A tryptophan on one strand of the target, a VRR-NUC domain-containing protein, was the landmark of the binding site. Around it lay a largely nonpolar surface formed by strands, loops and a helix bearing an arginine. All structures and binding changes described here were predicted computationally, and none was observed experimentally.

Target sequence: MRESPIEARLSREVKHAGGLCLKWVSPGCTGVMDRIVLLPGGRVIFVELKQPGGRLSERQKWMADALARLGMDVRCLWGKEQVDEFLEEVTRGGIPSA

Starting minibinder, 94 residues: QSQAEIEERLMKRLEATQLEIAPLTVEVAVILAKPKAPKEARKQLKVAKKIQKNLNKLVKEVKKQAKNPDVIEFAIGLRDILKELIDILKKKAQ

Predicted starting complex, target first:
Amino acid sequence: MRESPIEARLSREVKHAGGLCLKWVSPGCTGVMDRIVLLPGGRVIFVELKQPGGRLSERQKWMADALARLGMDVRCLWGKEQVDEFLEEVTRGGIPSA
Amino acid sequence: QSQAEIEERLMKRLEATQLEIAPLTVEVAVILAKPKAPKEARKQLKVAKKIQKNLNKLVKEVKKQAKNPDVIEFAIGLRDILKELIDILKKKAQ
Repeated sequence: MRESPIEARLSREVKHAGGLCLKWVSPGCTGVMDRIVLLPGGRVIFVELKQPGGRLSERQKWMADALARLGMDVRCLWGKEQVDEFLEEVTRGGIPSA
Repeated sequence: QSQAEIEERLMKRLEATQLEIAPLTVEVAVILAKPKAPKEARKQLKVAKKIQKNLNKLVKEVKKQAKNPDVIEFAIGLRDILKELIDILKKKAQ
């Protein structure tokens, strides 16, 4: 099955920023493509892509919590607008003030 | 042991492996940012290959014992991600 337009956009824009977008399969969530985004400077962001109205499974919630406890950046992005906001943050110099 | 108990035990081991791989992804991202880091890449490659040895054994157990396709897909996905990280580390270790 081909990537959705949202998945293709995420991968393309991460590569344009000099990063890598790796496929990641979440437990108990067939048909939803998860990603690991690696960006220059040692930044790693675990991304779950959802259609509007989608929900995280209990295993996805548990893993997200476990990753967050390790200090990982974990995001769930529902639809194109949230992907666009995410990409603007990580590619256009959305450098955190802190 | 029931089939559900077997698959739950396999899932917990897979989840633990995912948590081992997560800090490796951070080290790979750090190495990617550097023009040259062969010593650092070789160090992380040793770590990654140790995880890979254990994960390959676990994938074999999953293929023999699991019937739930979600468990099997998870195991294969972890193996594939770790392979990609190892390939990056091999290039940087040169």

The binder met this tryptophan, W24, and its surroundings through helices 1 and 3. Each mutant was made from and compared with the template, meaning the best design up to that point. All substitutions were in the binder.

## E15R and L78Y

E15 in helix 1 formed a salt bridge with target R59 and lay against W62 and M63, while L78 in helix 3 rested on target W24. The double mutant E15R/L78Y was predicted to bind worse and was set aside. It could not be placed reliably on the target. Repulsion from R59 or crowding at W24 might have been responsible, but the substitutions were not separated.

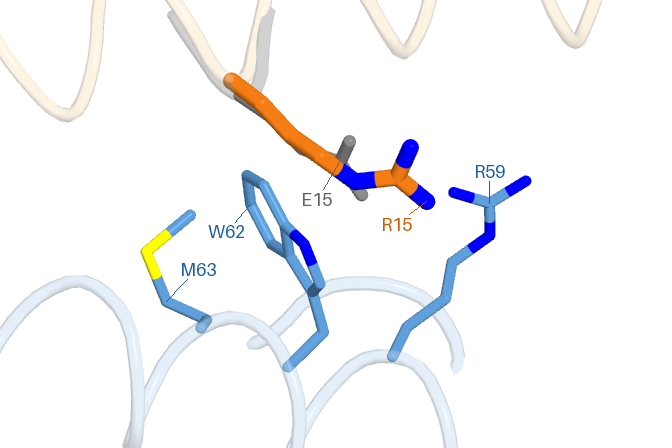
E15R overlaid on the template's pose near target R59, W62 and M63, with the old side chain gray, the new one orange and target residues blue. Here and below, any dashes link polar atoms that lie close in one sampled model; the text counts only contacts that most of the models share.

## A22D

A22D put a carboxylate where a helix 1 methyl group had touched target F46. The substitution was predicted to be harmful, and no dependable binding geometry emerged. Burying a charge against an aromatic ring probably cost hydration without offering anything in return.

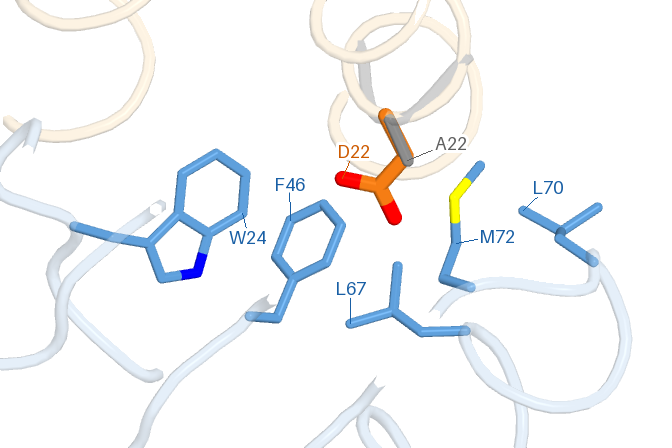
A22D superimposed on the template's pose, with target W24, F46, L67, L70 and M72.

## L19N

L19 in helix 1 nestled against M63, A66, L67 and L70 of the target helix. Replacing it with asparagine was predicted to diminish binding. The mutant's contacts were uncertain, but a shorter, polar amide would presumably cover this hydrophobic patch poorly.

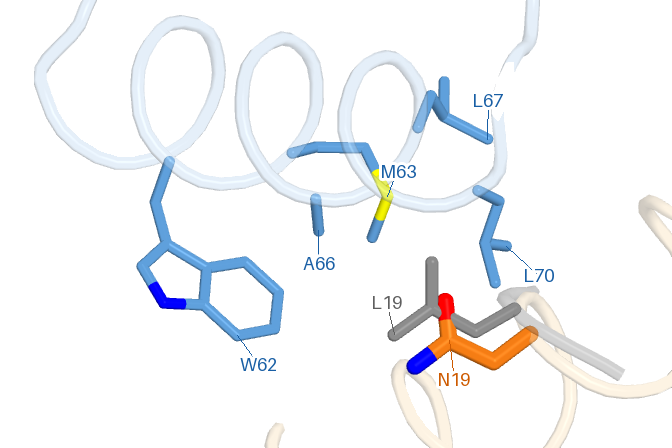
L19N overlaid on the template's pose beside target W62, M63, A66, L67 and L70.

## Q18L and A22F

This mutant combined Q18L and A22F in helix 1, where Q18 had contacted target W24 and M63, and A22 target F46. It was predicted to bind worse, and its placement was unresolved. Phenylalanine may have been too large for the space, or the glutamine amide may have been missed.

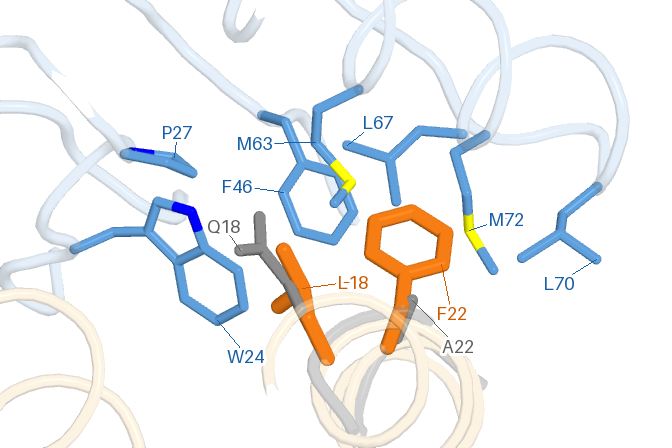
Q18L and A22F mapped onto the template's pose, with target residues including W24, F46 and M63.

## A33L

Farther along helix 1, A33 only grazed target P40, G41 and G42. Enlarging it through A33L was predicted to diminish binding. No trustworthy complex was obtained, although a tight, glycine-rich turn plausibly offered no pocket for leucine.

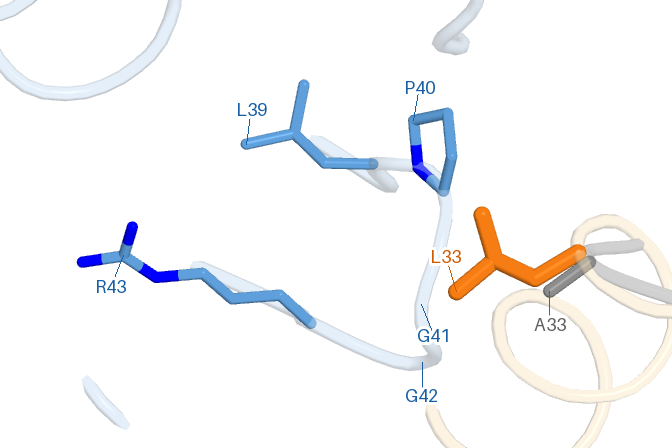
A33L superimposed on the template's pose next to target L39, P40, G41, G42 and R43.

## V26L

V26L lengthened a helix 1 side chain that sat against target V44 and M72. Although conservative, the substitution was predicted to be harmful. The new contacts could not be assigned with confidence; the space may have suited the compact shape of valine.

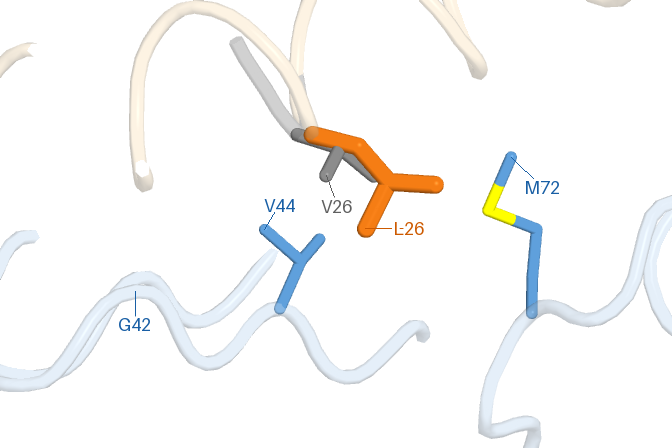
V26L with target G42, V44 and M72.

## V28A

V28 in helix 1 leaned on target L38, and V28A trimmed it to a methyl group. Weaker binding was predicted, with no well-defined arrangement of the two chains. Loss of nonpolar contact with L38 was a likely cause.

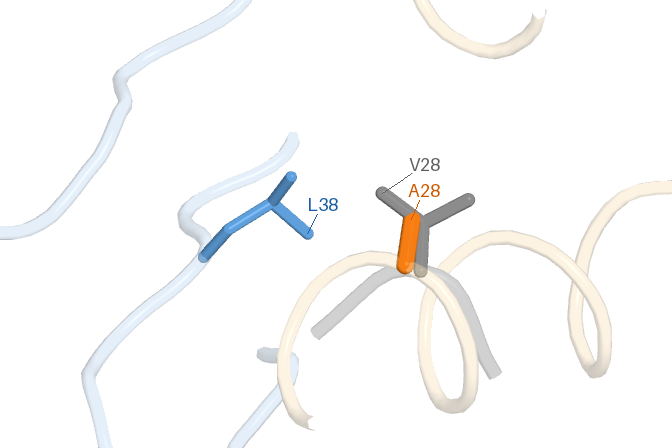
V28A beside target L38.

## L32F and E73F

L32F and E73F introduced phenylalanines where L32 in helix 1 had touched target L20 and E73 in helix 3 had touched target V25. Together they were predicted to diminish binding. The modelled complex was too uncertain to show which ring, if either, fitted badly.

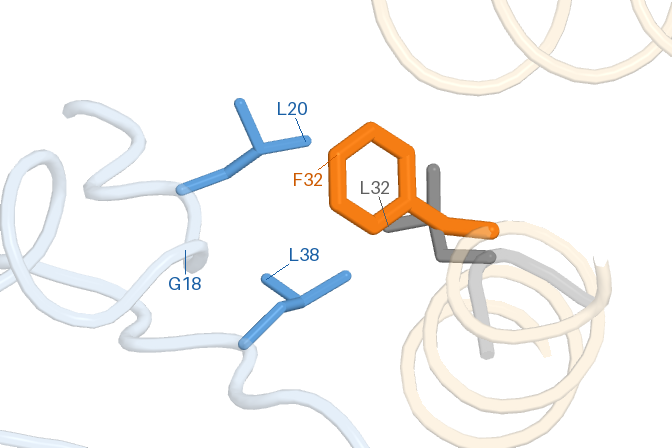
L32F overlaid on the template's pose near target G18, L20 and L38.

## E15V

E15V removed the glutamate that paired with target R59 and lay along W62 and M63. This mutant was predicted to bind worse, so the starting design remained the template. Its pose was unreliable, but valine, like arginine earlier, could not form the salt bridge, suggesting that the negative charge mattered.

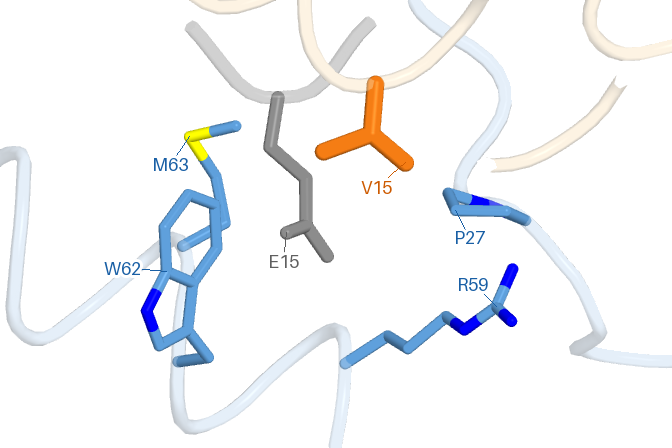
E15V with target P27, R59, W62 and M63.

## I81L

I81 in helix 3 contacted the target strand residues L22, W24 and I36. Exchanging it for its isomer, I81L, was predicted to boost binding, and this mutant became the template. Leucine kept the same partners, while binder F74 gained a contact with target V25. Moving the side-chain branch away from the backbone may have let helix 3 settle more comfortably.

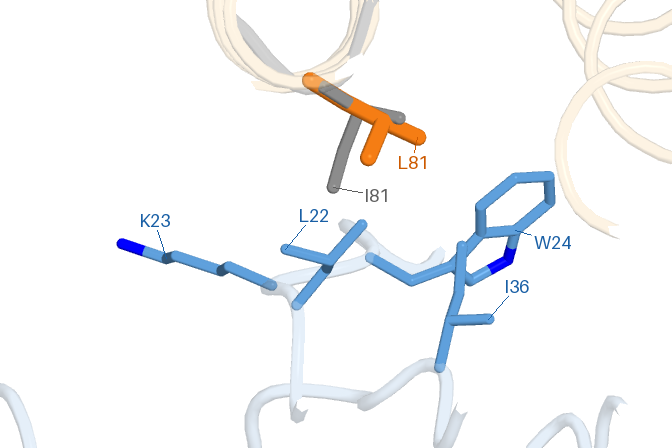
I81L with target L22, K23, W24 and I36.

## E8D and A22E

E8D shortened a helix 1 residue that formed a salt bridge with target R59. It was paired with A22E, at an alanine that in this template lightly brushed target F46, L67, L70 and M72. The mutant was predicted to bind far worse and had no credible placement. A charge in that nonpolar hollow was a plausible cause, as with A22D, though the shorter reach of D8 could have contributed.

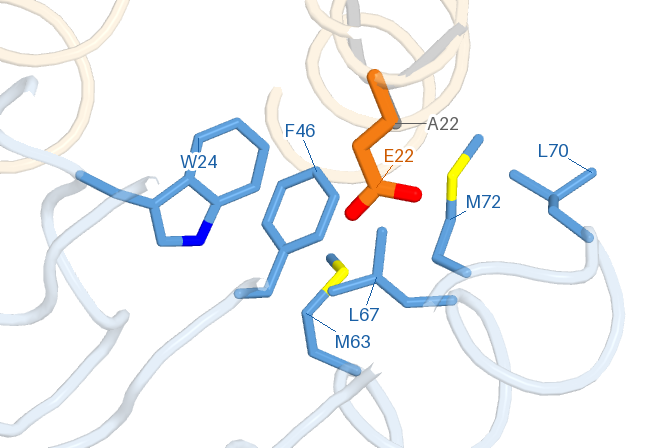
A22E mapped onto the template's pose among target W24, F46, M63, L67, L70 and M72.

## Q18K

In the template, Q18 lay against target W24 and M63 and hydrogen-bonded to the backbone of V25. Q18K was predicted to be harmful and was not retained. Lysine preserved the packing and formed a salt bridge with target D34, but the hydrogen bond disappeared, as did the contact of binder F74 with V25. The new ion pair apparently did not repay those losses.

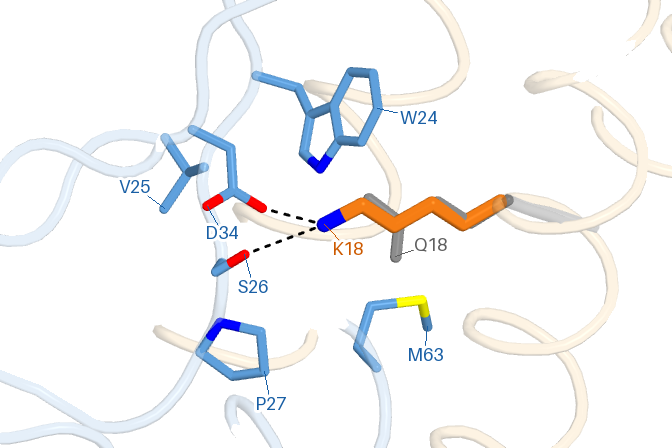
Q18K with target residues including W24, V25, D34 and M63.

## A29G

A29G deleted a helix 1 methyl group that pressed on target L38 and G42. It was predicted to boost binding greatly and joined I81L in the template. Glycine made only faint contact with target L38, G42 and V44, so added packing at this position did not explain the gain. Glycine usually destabilizes helices, but here it may have relieved crowding against the target.

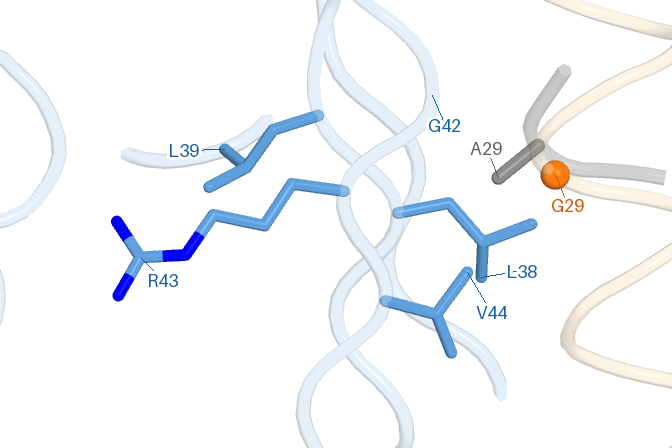
A29G beside target L38, L39, G42, R43 and V44.

## L19Y

L19Y placed an aromatic ring where leucine had met target M63, A66, L67 and L70. Much worse binding was predicted, and the complex was poorly defined. Tyrosine was probably too bulky for the gap between the helices, and its hydroxyl may have lacked a partner.

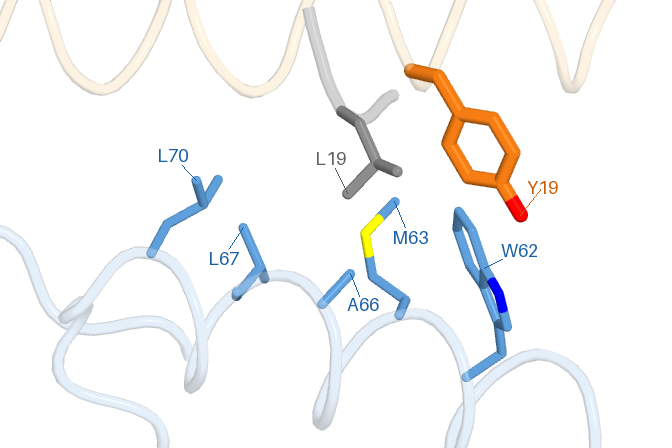
L19Y with target W62, M63, A66, L67 and L70.

## L19Q

The same leucine, still facing target M63, A66, L67 and L70, was changed to glutamine. L19Q was predicted to diminish binding sharply, leaving the template unchanged. No contacts could be trusted, but together with L19N and L19Y, the result suggested that both the size and the nonpolar character of leucine mattered.

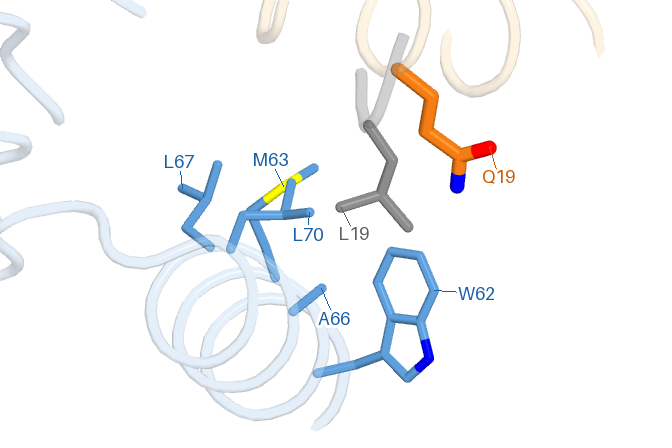
L19Q with target W62, M63, A66, L67 and L70.

## V30K and E73Y

V30K in helix 1 and E73Y in helix 3 altered residues that, in this template, only skimmed target G42 and V25, respectively. The pair was predicted to be helpful and was kept. K30 and Y73 remained just as marginally engaged, so the contacts did not account for the gain, and neither substitution could be credited alone.

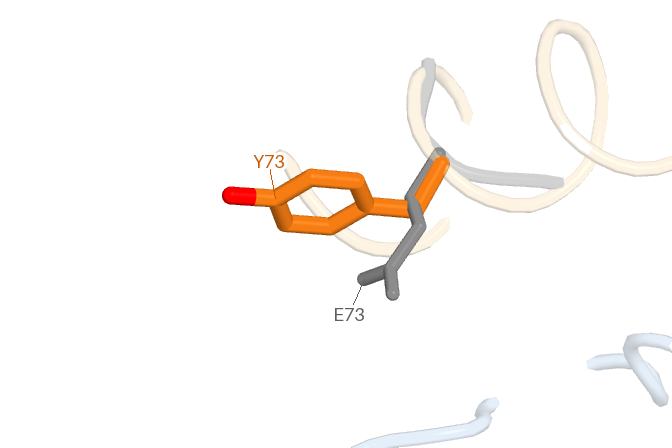
E73Y, with no target residue near enough to be drawn.

## Final design and target preferences

The best design carried A29G, V30K, E73Y and I81L. It was predicted to bind far better than the starting design, with a confidently modelled interface.

Final sequence: QSQAEIEERLMKRLEATQLEIAPLTVEVGKILAKPKAPKEARKQLKVAKKIQKNLNKLVKEVKKQAKNPDVIYFAIGLRDLLKELIDILKKKAQ

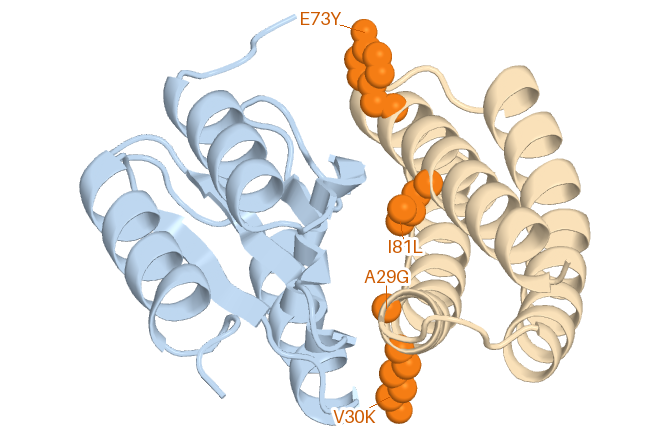
The final complex, with the target pale blue, the binder pale orange and side chains that differ from the start as orange spheres.

The predictions favored a closely fitted nonpolar face on binder helix 1: leucine at 19 against the target helix, alanine at 22 over target F46, and valine at 26 against target V44 and M72. Binder T25, never varied, also covered target I36 and F46. Near the target's G41–G42 turn, small residues were preferred, namely glycine at 29 and alanine at 33, although valine outperformed alanine at 28. On helix 3, leucine was favored at 81 against target L22 and I36, while the unvaried F74 covered the target's V25–P27 loop.

The preferred polar arrangement kept glutamates at 8 and 15 paired with target R59, with firmer evidence for 15, and glutamine at 18 beside target W24, bonded to the V25 backbone. The predictions argued against negative charge at 22, polar or bulky replacements at 19, lysine at 18, loss of the acid at 15, and added bulk at 26 or 33.